# An Antibody Against a Mixed-Charge Patch on a Thermotoga DUF933 Protein

The target is a DUF933 domain-containing protein from unclassified Thermotoga. The site poses a chemical problem: opposite charges sit close together, with greasy patches between them. Acidic E106 and D111 lie near basic K81, K110, R115 and R125, while I80, L123 and I113 offer hydrophobic surface. A binder has to match each charge with its opposite and still bury enough greasy area.

The binder is an antibody Fv, with a heavy chain (HC) and a light chain (LC). No affinity has been measured for any design here: the structures and the binding outcomes alike are computed predictions.

Target sequence: MKLEEELKFLPEEEAEVFRREYNLFGDKRKEFFEKVLKLLNLIRFLTATQNEARSWTIKKGSTAYEAAGLIHSDIQKGFIKVEVIPFERYVEFGSLKKAREAGAVETHGKDYIVREGDVIHFLFRA

Starting antibody, HC then LC: VH: EVQLVESGGGLVQPKGSLKLSCAASGFTFDDYSMNWVRQAPGKGLEWVARIRSERNGYVTYYADSVKDRFTISRDDSQSMLYLQMNNLKTEDTAMYYCVRDIMDYWGQGTSVTVSS VL: DIQMTQSPASLSASVGETVTITCRASGNIDGEVAWFQQKQGKSPQLLVYNADYLEDGVPSRFSGSGSGTQYSLKINSLQPEDFGSYYCQHGPISFATFGGGTKLEIK

Binder residues always carry HC or LC, and residues named without a chain belong to the target. Antibody numbering is sequential along each chain. Each mutant is judged against the incumbent, the best design so far; the starting antibody is the first incumbent.

## HC CDR2 and the light-chain loops

Mutant 1. The swap is HC N56→L, in CDR2, trading a polar side chain for a greasy one of similar size. Does it help?

Result: HC N56→L is predicted to impair binding by a large margin, and the incumbent stays. In the incumbent, the HC N56 side chain hydrogen-bonds to the backbone of D111 and packs against I113. The leucine mutant gives no reliable modelled pose, so its contacts can't be read. Leucine cannot make that hydrogen bond, which may be part of the cost.

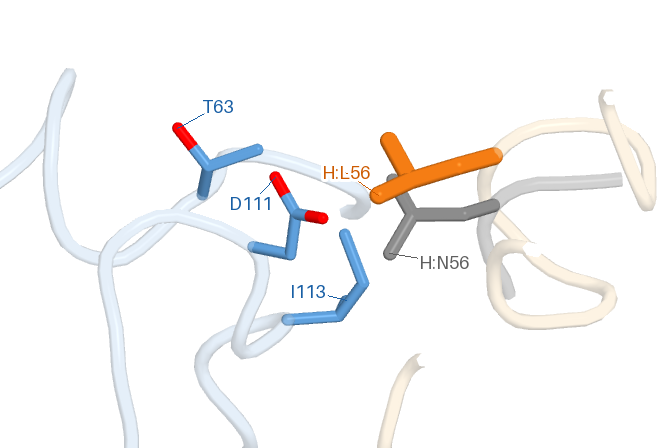
HC N56→L in close-up, with target residues T63, D111 and I113. Only one of the repeated predictions is pictured each time, with dashes for its possible hydrogen bonds; some don't hold up in repeat predictions, and the text doesn't count them.

Mutant 2. The swap is LC G31→K, in CDR1, giving a bare position a long, positively charged side chain. What follows?

Result: The lysine mutant outperforms the incumbent in silico and replaces it, so LC K31 is carried forward. LC G31 has no steady contact with the target, whereas LC K31 packs against R125. The two positive charges sit near each other, which should not help in itself; the likelier benefit is the extra packing surface. Elsewhere, LC N50 gains a hydrogen bond to R125, and HC R55 gains one to the backbone of I113.

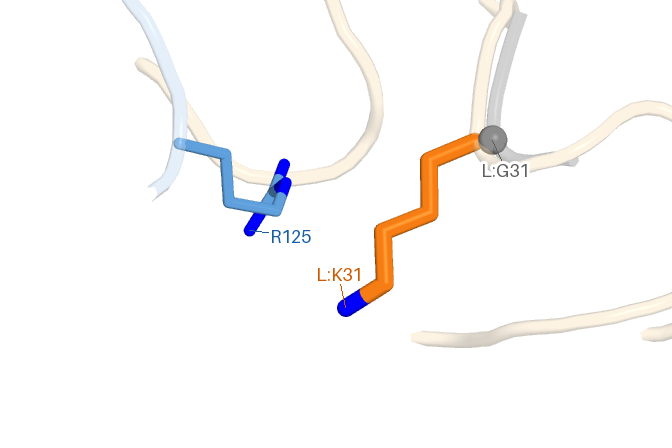
LC G31→K in close-up, with target residue R125.

Mutant 3. The swap is LC Y53→H, in CDR2, replacing a large aromatic ring with a smaller, more polar one. Is it tolerated?

Result: LC Y53→H is predicted to be harmful, and strongly so; the incumbent stays. LC Y53 packs on I80 and L123, both hydrophobic. With histidine the model no longer settles on a dependable pose. A smaller, more polar ring probably suits this greasy surface less well.

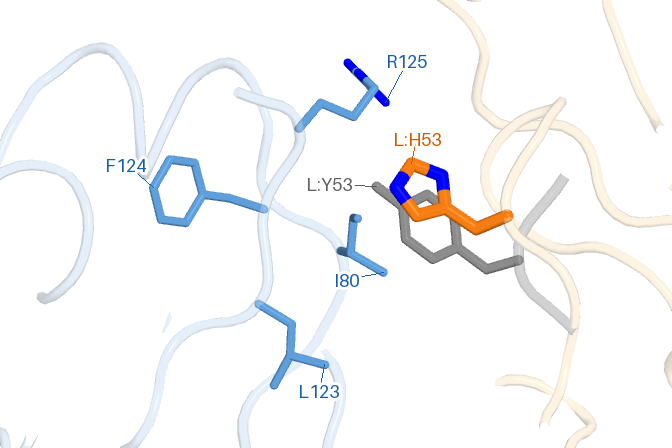
LC Y53→H in close-up, with target residues I80, L123, F124 and R125.

Mutant 4. The swap is LC Y53→F at the same CDR2 position, which keeps the large ring and removes only its hydroxyl. Does the hydroxyl matter?

Result: This one is predicted to be harmless, ranking about level with the incumbent, which is kept. LC F53 still packs on I80, though the contact with L123 is no longer seen. The hydroxyl therefore seems dispensable, as expected where the neighbours are hydrophobic.

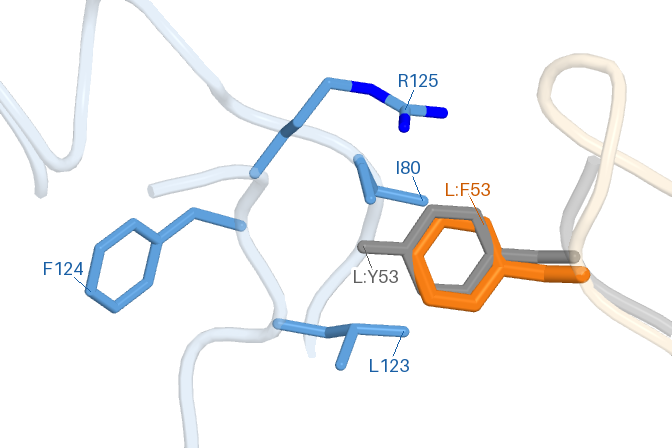
LC Y53→F in close-up, with target residues I80, L123, F124 and R125.

Mutant 5. The swap is HC R55→K, in CDR2, exchanging one long, positive side chain for another. Is the change neutral?

Result: HC R55→K is predicted to improve binding and becomes part of the new incumbent, alongside LC K31. The contacts don't explain why. HC R55 hydrogen-bonds to the backbone of I113 and packs on I113 and R115; HC K55 keeps only the packing on I113, and still sits near the like charge of R115. LC I93 also loses its packing on D111. On paper the interface shrinks, yet the ranking rises.

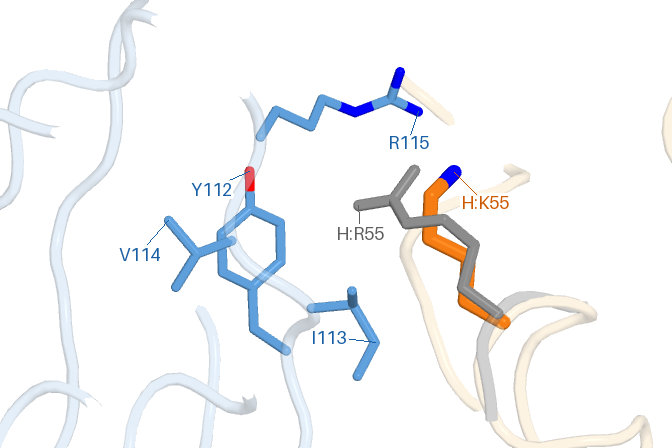
HC R55→K in close-up, with target residues Y112, I113, V114 and R115.

Mutant 6. The swap is LC Y53→N, in CDR2, putting a small polar side chain where the large ring was. What happens now?

Result: The asparagine mutant underperforms in silico by a wide margin, so LC Y53 remains. The incumbent's tyrosine packs on I80 and L123, while the mutant yields no trustworthy pose. Asparagine has no ring and is polar, so it probably cannot replace that hydrophobic packing.

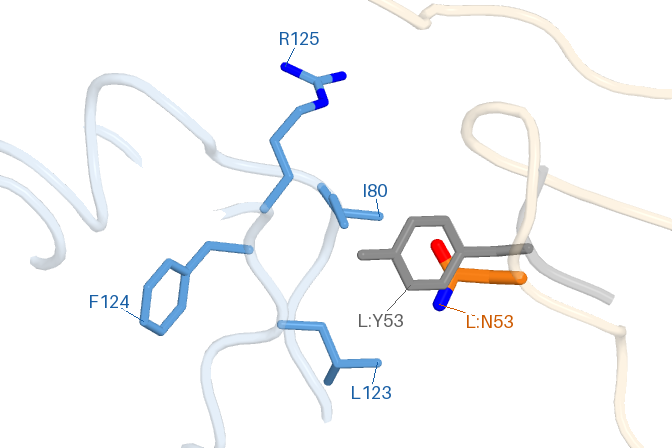
LC Y53→N in close-up, with target residues I80, L123, F124 and R125.

Mutant 7. The swap is HC N56→D, in CDR2, nearly identical in shape but adding a negative charge. Does shape suffice?

Result: It does not, according to the prediction: HC N56→D is far worse than the incumbent, which stands. HC N56 hydrogen-bonds to the backbone of D111 and packs on I113, and the aspartate version has no confidently modelled interface to compare. A new negative charge beside acidic D111 is likely to be repelled.

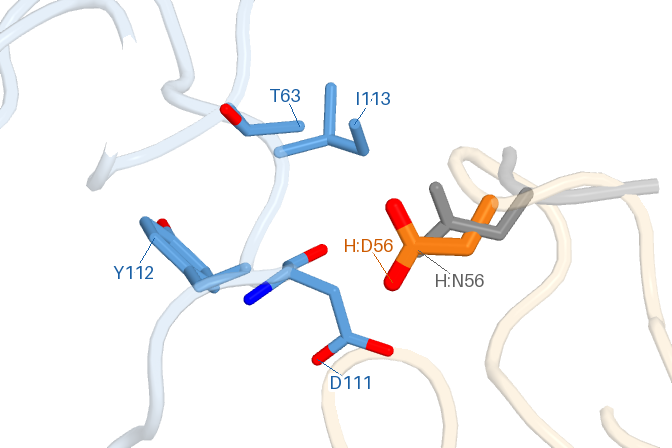
HC N56→D in close-up, laid onto the earlier design's pose, with target residues T63, D111, Y112 and I113.

Mutant 8. The swap is HC N56→Y, again in CDR2, bringing in a bulky ring that still carries a polar group. Does the added surface pay?

Result: Binding is predicted to suffer badly, and the incumbent keeps HC N56. That asparagine bonds to the D111 backbone and packs on I113; for tyrosine, the model offers no pose firm enough to interpret. Tyrosine is much larger, so crowding is a plausible cause, though it cannot be confirmed here.

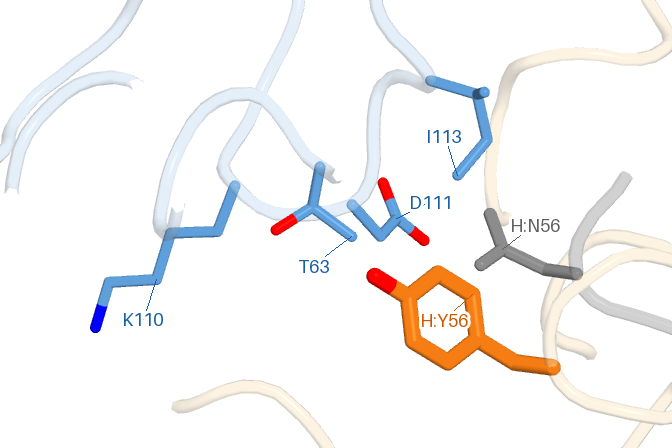
HC N56→Y in close-up, with target residues T63, K110, D111 and I113.

Mutant 9. The swap is LC K31→G, in CDR1, which restores the starting residue while HC K55 stays in place. Is the lysine still needed?

Result: Removing it is predicted to be very harmful, and LC K31 stays in the incumbent. LC K31 packs on R125 despite the like charge; glycine has no side chain to do so, and the mutant's pose is unreliable. The loss looks larger than the gain when lysine first came in, and the contacts don't say why.

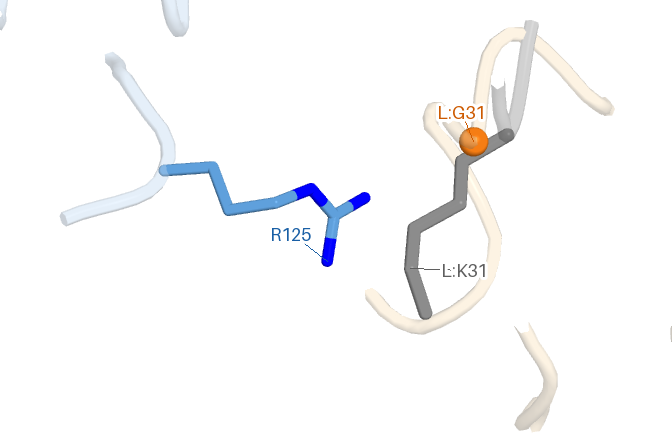
LC K31→G in close-up, with target residue R125.

## HC CDR3 and CDR1 along the E106–G109 stretch

Mutant 10. The swap is HC R100→K, in CDR3, preserving the positive charge but changing the group that carries it. Is charge enough?

Result: Apparently not: the mutant ranks far below the incumbent, which is unchanged. HC R100 makes only a marginal contact with T107, and with lysine no pose can be trusted. So slight a contact does not account for so large a drop. The result suggests that arginine matters here for reasons the listed contacts leave out.

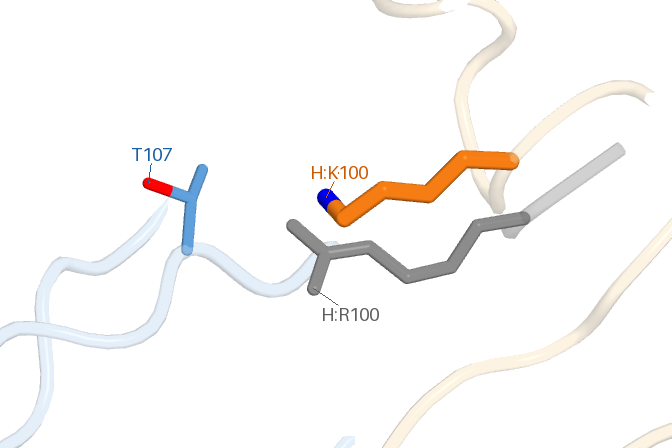
HC R100→K in close-up, with target residue T107.

Mutant 11. The swap is HC Y32→R, in CDR1, replacing an aromatic ring with a long positive chain. Can arginine take over?

Result: HC Y32→R is predicted to impair binding severely, and the incumbent holds. HC Y32 packs on E106 and H108, and its side chain hydrogen-bonds to H108 and to the backbone of T107. The arginine mutant has no settled pose. Arginine could in principle attract E106, but it lacks the aromatic ring, whose packing is probably missed.

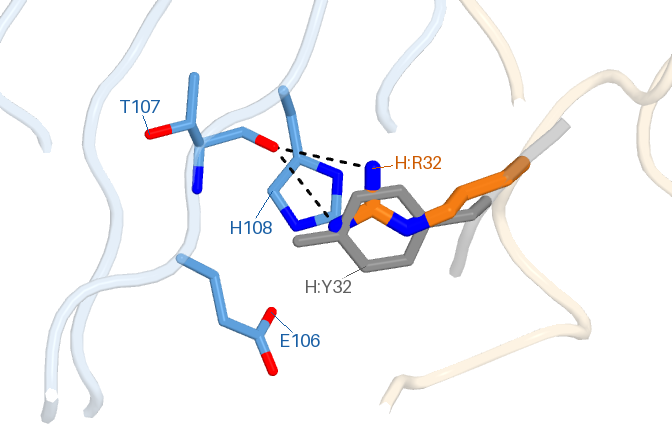
HC Y32→R in close-up, with target residues E106, T107 and H108.

Mutant 12. The swap is HC F27→A, at the start of CDR1, cutting a large ring down to a single methyl group. Does the loop notice?

Result: The alanine mutant is predicted to be harmful, a clear loss though not among the largest, and HC F27 stays. HC F27 itself only grazes E106, and alanine does not reach it. The neighbours change more: HC T28 loses its backbone hydrogen bond to E106, and HC Y32 no longer packs there. The phenylalanine may help to support the loop that carries them.

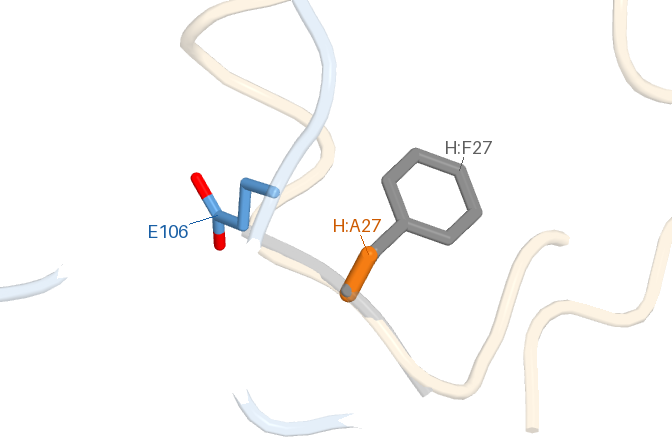
HC F27→A in close-up, with target residue E106.

Mutant 13. The swap is HC I102→V, in CDR3, shortening a greasy side chain by one carbon. Is so small a trim noticed?

Result: It is; the mutant underperforms the incumbent in silico, and HC I102 is retained. Isoleucine makes only light contact with T107 and G109, and valine makes no steady contact with the target at all. The shorter side chain probably falls short of the surface.

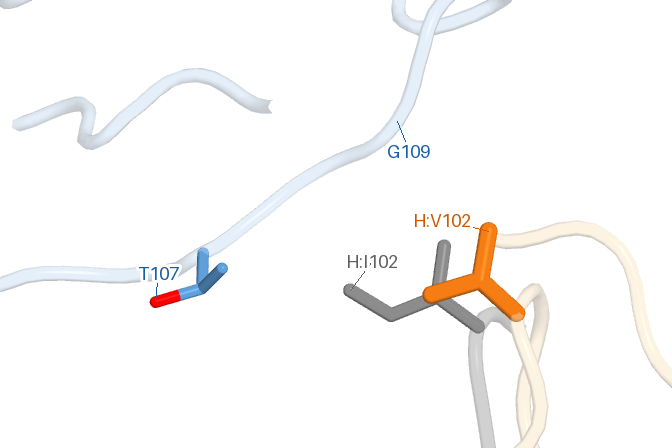
HC I102→V in close-up, with target residues T107 and G109.

Mutant 14. The swap is HC D31→R, in CDR1, reversing the charge on a surface that holds both signs. Which sign fits?

Result: The reversal is predicted to be strongly harmful, leaving HC D31 in place. HC D31 forms a salt bridge with R115 and packs on Y112, at the price of sitting near acidic E106. HC R31 mirrors this, pairing with E106 but sitting near R115. LC I93 gains packing on K110, but the Y112 contact goes, as do the HC T28 backbone bond to E106 and the HC Y32 packing on E106. Since one charge pair replaces another, the lost neighbouring contacts may weigh more.

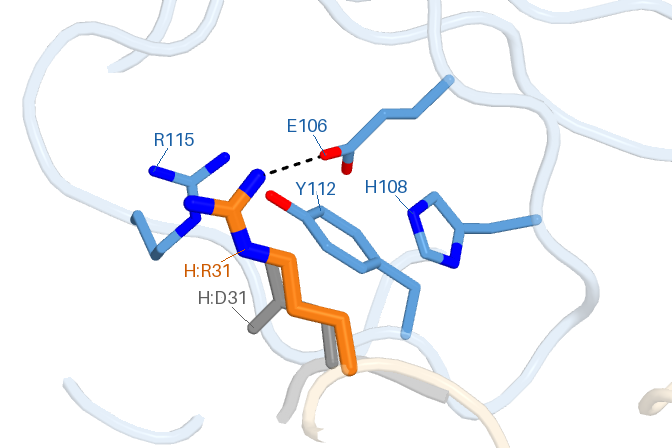
HC D31→R in close-up, with target residues E106, H108, Y112 and R115.

Mutant 15. The swap is HC I102→L, in CDR3, keeping the size and greasiness but moving the branch point. Does shape alone matter?

Result: HC I102→L is predicted to improve binding by a large margin, and HC L102 joins LC K31 and HC K55 in the new incumbent. Where isoleucine only grazes T107 and G109, leucine packs properly on H108 and G109. Its different branching probably lets the same greasy bulk meet the target better.

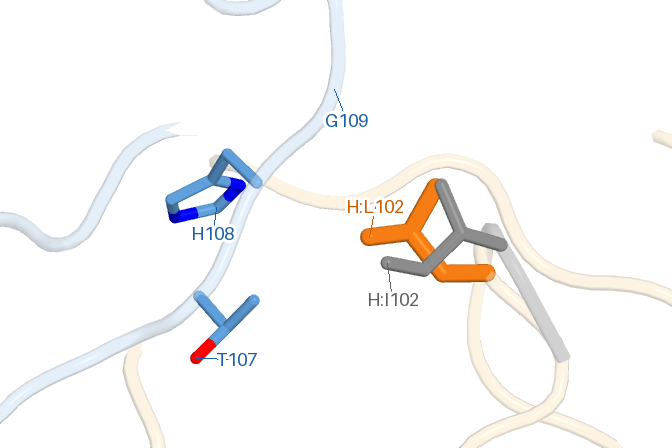
HC I102→L in close-up, with target residues T107, H108 and G109.

## HC CDR2 beside D111

Mutant 16. The swap is HC N56→Y, in CDR2, the same change as before but now made beside HC L102. Does the new background alter the answer?

Result: It doesn't: the mutant again ranks far worse, and HC N56 stays. This time the pose can be read. HC Y56 keeps the hydrogen bond to the D111 backbone and packs on both D111 and I113, but LC E32 loses its salt bridge with K110. The bulkier ring may disturb that neighbouring pair.

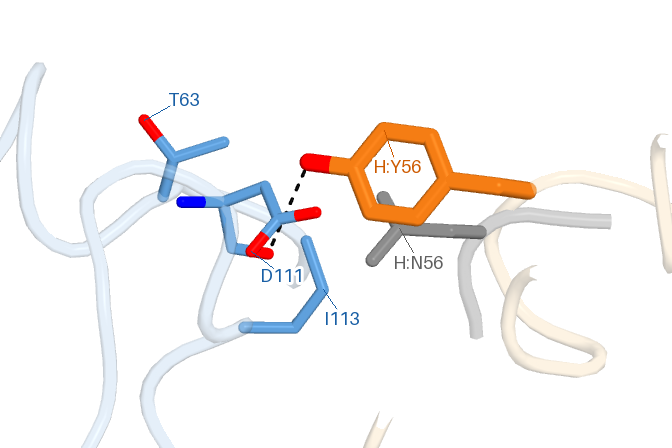
HC N56→Y in close-up in the later background, with target residues T63, D111 and I113.

The best design overall is the one carrying LC G31→K, HC R55→K and HC I102→L. It is predicted to bind far better than the starting antibody, and its modelled interface is confident.

Final antibody, HC then LC: VH: EVQLVESGGGLVQPKGSLKLSCAASGFTFDDYSMNWVRQAPGKGLEWVARIRSEKNGYVTYYADSVKDRFTISRDDSQSMLYLQMNNLKTEDTAMYYCVRDLMDYWGQGTSVTVSS VL: DIQMTQSPASLSASVGETVTITCRASGNIDKEVAWFQQKQGKSPQLLVYNADYLEDGVPSRFSGSGSGTQYSLKINSLQPEDFGSYYCQHGPISFATFGGGTKLEIK

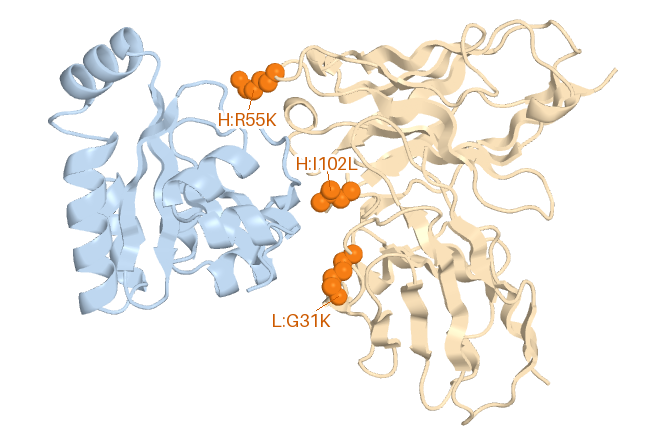
The whole final complex, with the target in pale blue, the binder in pale orange, and the side chains that differ from the start as orange spheres.

## What this target wants from a binder

Near E106 and H108, the predictions favor an aromatic HC Y32 and an acidic HC D31 that pairs with R115; arginine is a poor replacement for either. HC F27 is worth keeping, perhaps as support for this loop. At HC 102, leucine is favored over isoleucine, and isoleucine over valine: the greasy side chain must both reach the surface and have the right shape.

Beside D111, HC 56 favors asparagine. Leucine, aspartate and tyrosine all fare far worse, and tyrosine does so even with the hydrogen bond kept, so that bond alone is not enough. HC 55 favors lysine over arginine, and HC 100 favors arginine over lysine; the contacts explain neither preference.

On the light chain, position 53 wants a large aromatic ring against I80, either tyrosine or phenylalanine, and not histidine or asparagine. Position 31 favors lysine, which packs on R125 despite the like charge. The salt bridges from LC E32 to K110, LC D52 to R125 and HC R52 to D111 match the target's charges and look worth preserving, although no swap tests those residues directly.

The general lesson is to avoid new negative charge beside D111, polar replacements over I80, and any assumption that similar residues are interchangeable.